Client: Which surface does my 92-residue minibinder cover on its target, a lumazine-binding protein from Colwelliaceae?

The target sequence, possibly a single domain, is: MDKAKIEQFFQAYLVAFEQRDIAMAQRCYHMPVTLHTPDKTVLINNSEAFKHEFTDIFTVLKQAEISHFSTLKASFSQLSKHLVLACVDWQFIGPSDEVFTEFSAFYNLTLSDGQWKIFTVVSQELSQSQDLAIAFNIVNNSSDKMTSRN

The starting binder is: QEEERVYRLIYSKGKIQVYPIDAEDIVLESGSDASFELPLSPNISIRFELFEEDGDFQLILTIRSSRLSRFMIKMLVKIAKRKLRKFAEENQ

Co-folded model of the target and the binder:
Amino acid sequence: MDKAKIEQFFQAYLVAFEQRDIAMAQRCYHMPVTLHTPDKTVLINNSEAFKHEFTDIFTVLKQAEISHFSTLKASFSQLSKHLVLACVDWQFIGPSDEVFTEFSAFYNLTLSDGQWKIFTVVSQELSQSQDLAIAFNIVNNSSDKMTSRN
Amino acid sequence: QEEERVYRLIYSKGKIQVYPIDAEDIVLESGSDASFELPLSPNISIRFELFEEDGDFQLILTIRSSRLSRFMIKMLVKIAKRKLRKFAEENQ
């Protein structure tokens, strides 16, 4: 994994969430995958379970009127040939460019059939964000709408 | 195992206070002025009930789910705040 490849991975991940496209999101994940928060762990072990979980997530994002996502910081460490850890601090942005919510996400990625895929997500408060070995940038294409008006 | 969380939101003087409450403490004899449910998975129930009581605009948020994380619950509370503010501003 290099900086360019992880930037491409998270750009595709971001687009899947912006489009609320479950099939596109599923391609970023290894199966099975664990979604973990301090209070709850969800194991997703098949495509039907994935669809149900992410339909609910995307419905709440739509109800919250989230227009795009912003990254406060992002970094990664490669621990082995097949294991990458990433920490990304997300902001969910509403239609008036207000920060609706923010949190830190820690990702475990594995190399599966030549493709990097997430097998664990740990969501935490921003105060528990980590700076890993190599910083990277996730480009948010939705913010380019303001610059393109000129 | 399903969990039930109930929040009472009170709009007063442009601010919203959020109070977790027990479901048995909810008394709406004639129902709410407006009611709304999110279309989530069948094993998840999320209901918003809007009303005016004691001169204050209020919302009861009821969440029944064992699957929703506290981050999702925080998002639902913020959605409830937005709905209550809109309700209050439209009816003042």

Consultant: It covers one face of a target helix, around D56, V60 and Q63, and the neighboring strands and loops, including D39, F100 and F103. It meets them mainly through its own helix and the loops at positions 38–41 and 66–69. All structures and binding outcomes here are computed, not measured.

Client: I'm tempted to drop S41D from the panel. Would I miss a better binder?

Consultant: No, predicted binding declines, so drop it. Binder S41 hydrogen-bonds to target D56 through both side chain and backbone. Aspartate loses those bonds and only grazes target H52 and D56, probably because the two carboxylates repel.

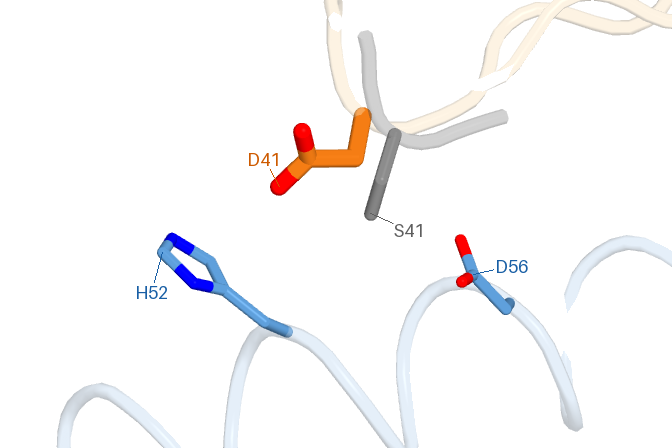
S41D beside target H52 and D56, with the old side chain gray, the new one orange and target residues blue. Here and below, any dashes link polar atoms that lie close in one sampled model; only those that persist from model to model count as bonds in the text.

Client: How does R70Q compare with the parent sequence in affinity?

Consultant: It is predicted to match closely, so the parent stays. At the start of the binder helix, either residue rests against target P38 and D39 and bonds to D39 through its backbone. The positive charge seems dispensable.

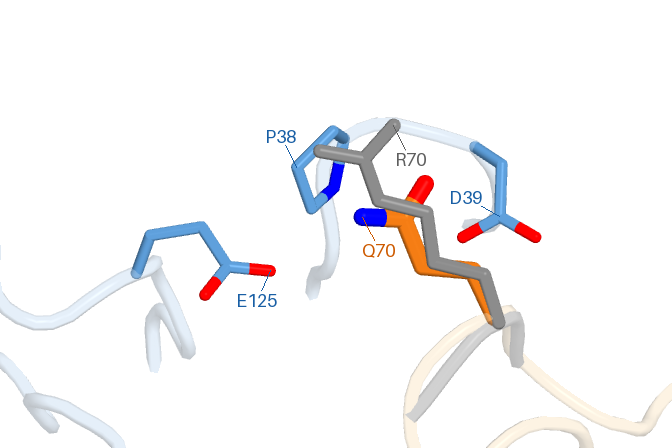
R70Q with target P38, D39 and E125.

Client: What would you anticipate from F71H?

Consultant: A predicted decline. In the binder helix, F71 nestles among target T37, P38, F103, S123 and Q124. Histidine keeps only F103, suggesting that its smaller, more polar ring fills this site poorly.

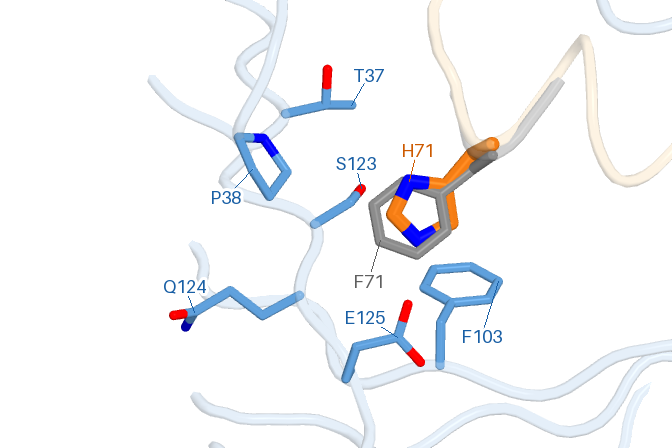
F71H with target T37, P38, F103 and S123 to E125.

Client: Does E52P+M75Q strengthen, weaken or preserve binding?

Consultant: It weakens it, by the computed estimate. Binder M75 lies on a hydrophobic patch formed by target V60, F92 and F100. Glutamine keeps F100 and hydrogen-bonds to target T101, but leaves V60 and F92. Binder position 52 has no consistent target contact, though proline could disturb its strand, so either replacement may be responsible.

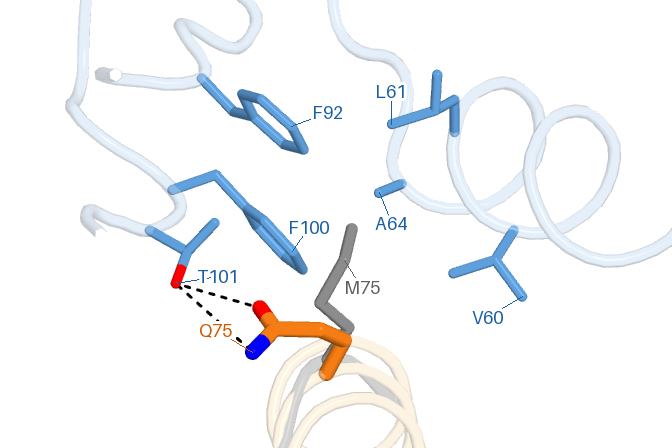
M75Q with target V60, F92, F100 and T101.

Client: If we introduce M75F, should the binder improve?

Consultant: No, expect no meaningful change. Phenylalanine retains methionine's partners and adds target A64 and T101. The patch apparently accepts a bulkier hydrophobic group without rewarding it, so M75 stays.

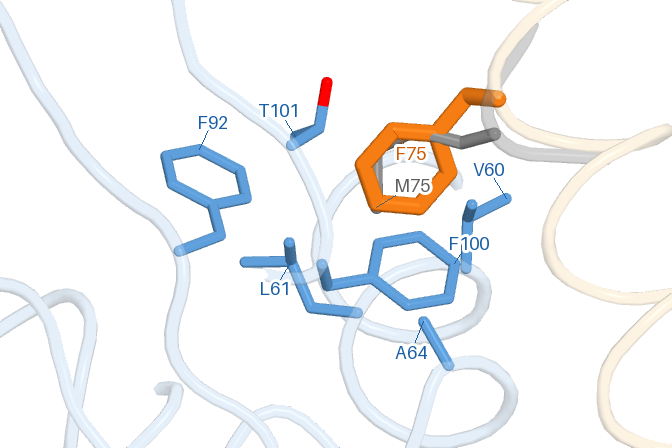
M75F with target V60, A64, F92, F100 and T101.

Client: Would dropping I44T+K81A mean missing a better binder?

Consultant: Yes, keep it; it is predicted to bind better and becomes the parent sequence. Binder loop residue I44 only brushes target D56, whereas threonine hydrogen-bonds to it. Nearby, binder P39 gains a backbone bond to target T59, and binder P42 meets target H52. Helix position 81 has no lasting target contact either way. The new hydroxyl is a plausible cause, but the pair isn't separated.

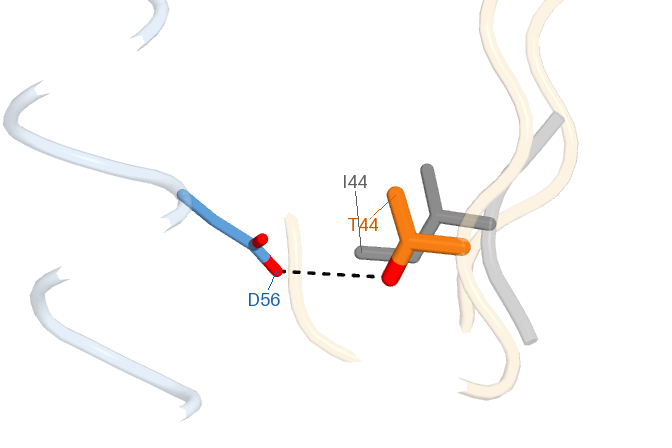
I44T with target D56.

Client: Where does L38I+R67A stand against the parent sequence?

Consultant: It falls short in predicted affinity. Binder loop residue R67 forms salt bridges with target E53 and D56 and touches target V42; alanine offers only a backbone bond to target K40. Binder position 38 still meets target Q63, but binder P39 and P42 lose their contacts. Losing the charge probably hurts, though L38I may contribute.

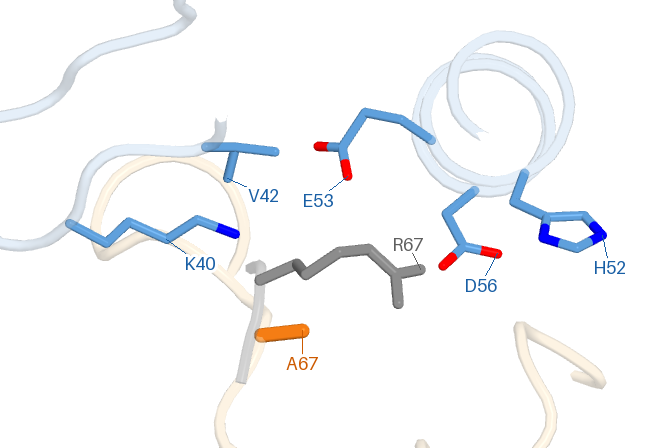
R67A with target K40, V42, E53 and D56.

Client: What outcome would you expect for L38F+I79M?

Consultant: A decline in modelled binding. Both binder positions keep their partners: target Q63 for loop residue 38, and Q63 and A64 for helix residue 79. Binder P39 loses target T59 and binder L40 loses target D56, although new salt bridges form elsewhere. The loop may be displaced, but neither replacement can be singled out.

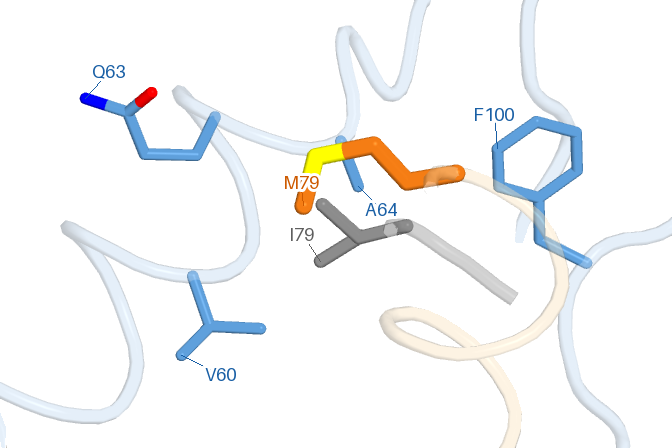
I79M with target V60, Q63, A64 and F100.

Client: What is your best estimate for R70L?

Consultant: Binding is preserved, by the prediction, and the parent stands. Leucine gives up target P38 but keeps the backbone bond to target D39, which needs no particular side chain.

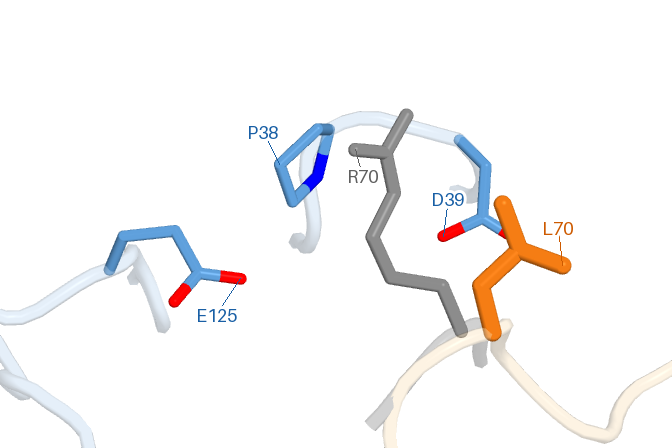
R70L with target P38, D39 and E125.

Client: Should we expect L40M to improve the binder?

Consultant: Yes, improvement is expected, and it joins the parent sequence. Both side chains lie against target D56 and T59, while neighboring binder S41 gains contact with target T55. Flexible, unbranched methionine may let the loop settle better, but the contacts explain little of the gain.

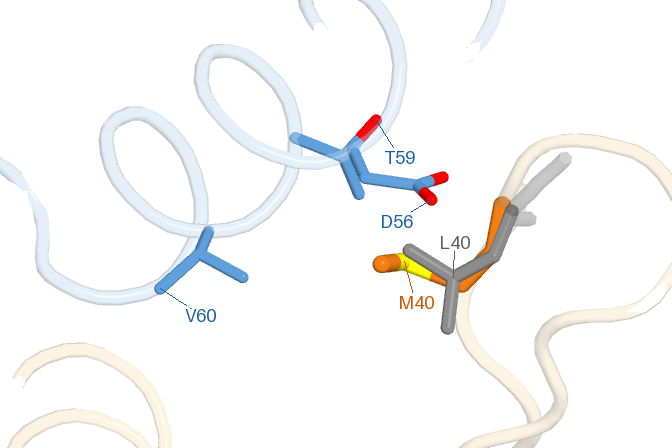
L40M with target D56, T59 and V60.

Client: I'm inclined to leave out M72L. Would I lose a better binder?

Consultant: No, it is predicted to bind about the same. Binder helix residue M72 touches target I57 and V60, and leucine reaches only V60. The I57 contact appears expendable, though nothing favors replacing M72.

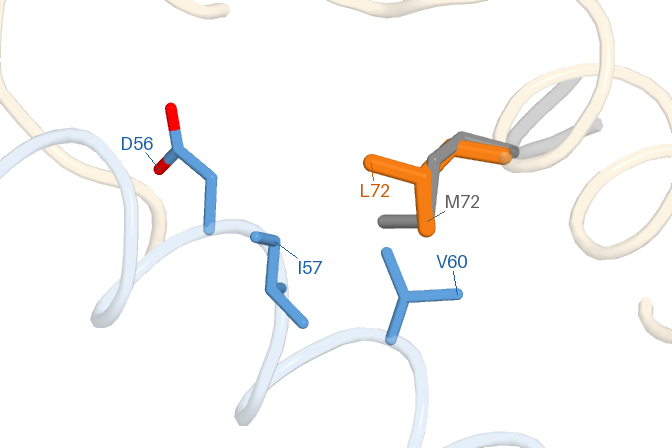
M72L with target D56, I57 and V60.

Client: How does the affinity of Q58E compare with the parent's?

Consultant: The predictions match closely, so it isn't adopted. This binder strand position has no regular contact with the target as either residue, which probably explains why the added charge matters little.

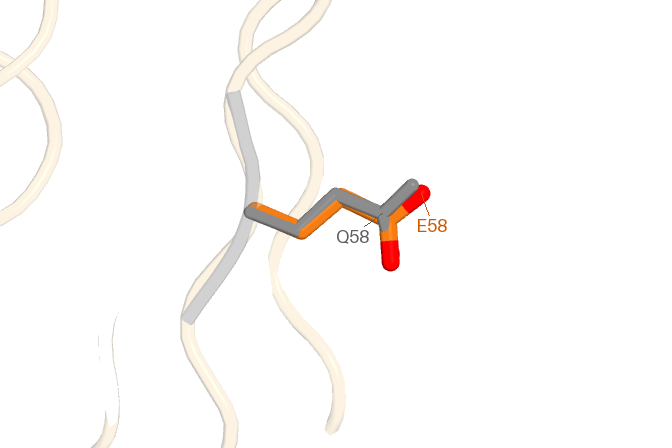
Q58E, with no target residue near enough to be drawn.

Client: What do you anticipate for R70G?

Consultant: Essentially no predicted change, so arginine stays. Glycine no longer leans against target D39, yet the backbone bond survives. Together with the glutamine and leucine variants, that suggests this position works through its main chain.

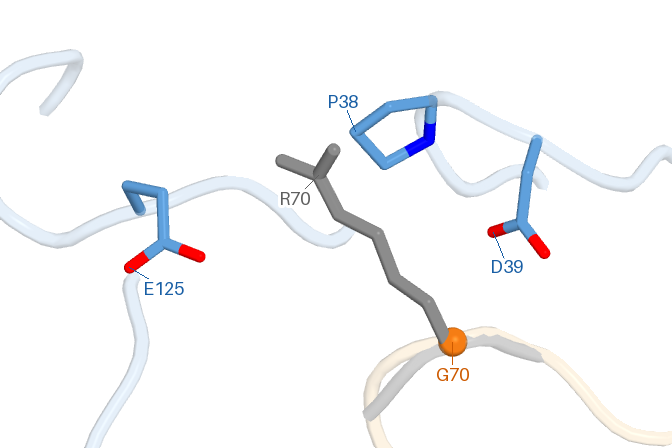
R70G with target P38, D39 and E125.

Client: Would M40I+F71W strengthen, weaken or preserve binding?

Consultant: It weakens it greatly, by the computed estimate. Tryptophan only skims target F92 and F103, abandoning the snug site of binder F71, which in this parent includes target E125. Isoleucine at binder position 40 keeps target D56 but loses T59, and binder P39 and P42 lose contacts too. The double ring may be too large and the branched isoleucine may distort the loop; their shares are unknown.

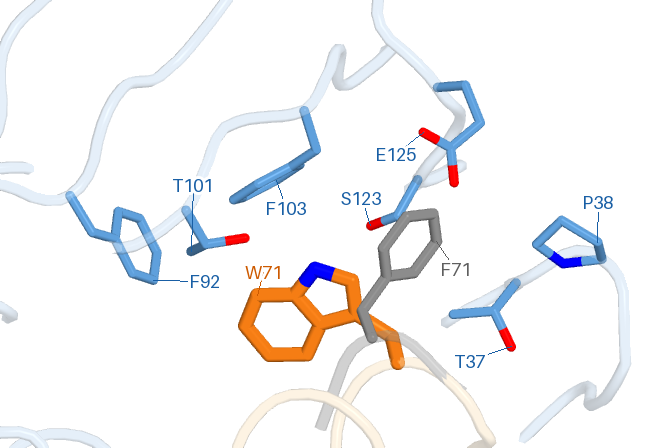
F71W with target T37, P38, F92, F103, S123 and E125.

Client: If we introduce F71Y, should we expect improvement?

Consultant: No, expect no meaningful change, so F71 remains. Tyrosine keeps most of phenylalanine's contacts, losing target F103 but hydrogen-bonding to the side chain and backbone of target E125. Those changes may offset each other, and a six-membered aromatic ring seems to suit the site.

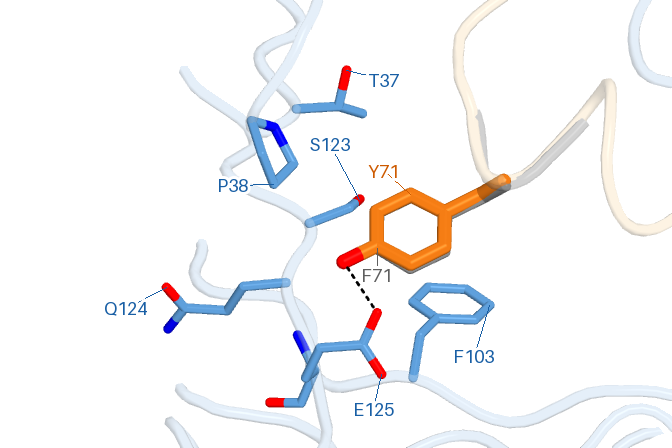
F71Y with target T37, P38, F103 and S123 to E125.

Client: Suppose I drop L76Q+R82S. Would I miss a better binder?

Consultant: No, drop it; predicted binding falls sharply. Both positions are in the binder helix. L76 rests on target V60, which glutamine hardly reaches. R82 forms salt bridges with target E65 and E98, bonds to the backbone of target A64 and lies against target F100; serine keeps none of this. Both losses could matter, and this variant can't apportion them.

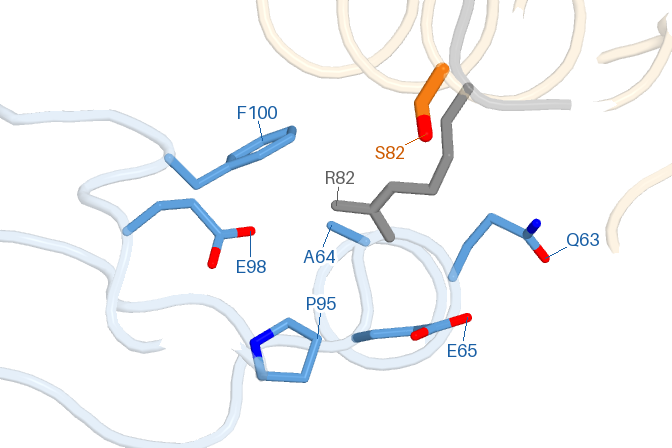
R82S with target A64, E65, E98 and F100.

Client: Which design comes out best overall?

Consultant: The one carrying L40M+I44T+K81A, predicted to bind far better than the start, with a confidently modelled interface.

Its sequence is: QEEERVYRLIYSKGKIQVYPIDAEDIVLESGSDASFELPMSPNTSIRFELFEEDGDFQLILTIRSSRLSRFMIKMLVKIAARKLRKFAEENQ

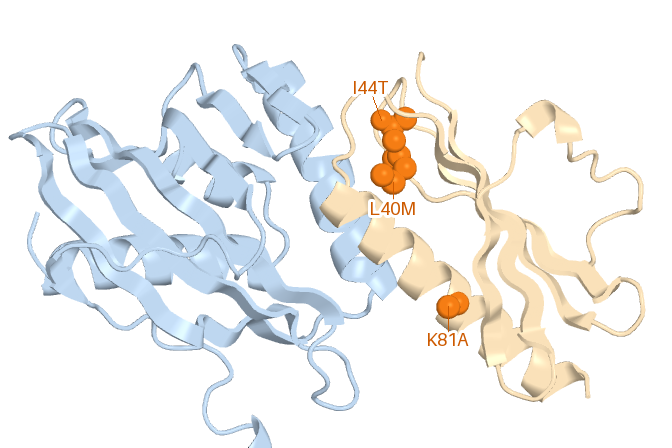
The final complex, with the target pale blue, the binder pale orange and side chains that differ from the start as orange spheres.

Client: So what does this target want from a binder?

Consultant: The predictions favor hydrogen-bond donors and positive charge around target D56, supplied by binder S41, T44 and R67, with methionine at binder position 40 lying along the target helix. They favor phenylalanine or tyrosine at binder position 71, between target P38 and S123, and hydrophobic residues over target V60: methionine or leucine at 72, methionine or phenylalanine at 75, and leucine at 76. Farther along, binder R82 pairs with target E65 and E98. The support for T44, R67, L76 and R82 comes from paired replacements, so it is less certain. Binder position 70 tolerates very different side chains, and 58 accepts a negative charge.

The predictions argue against aspartate at binder position 41 and histidine at 71. More tentatively, they disfavor tryptophan at 71, isoleucine at 40, glutamine at 75 or 76, and removing either interface arginine at 67 or 82.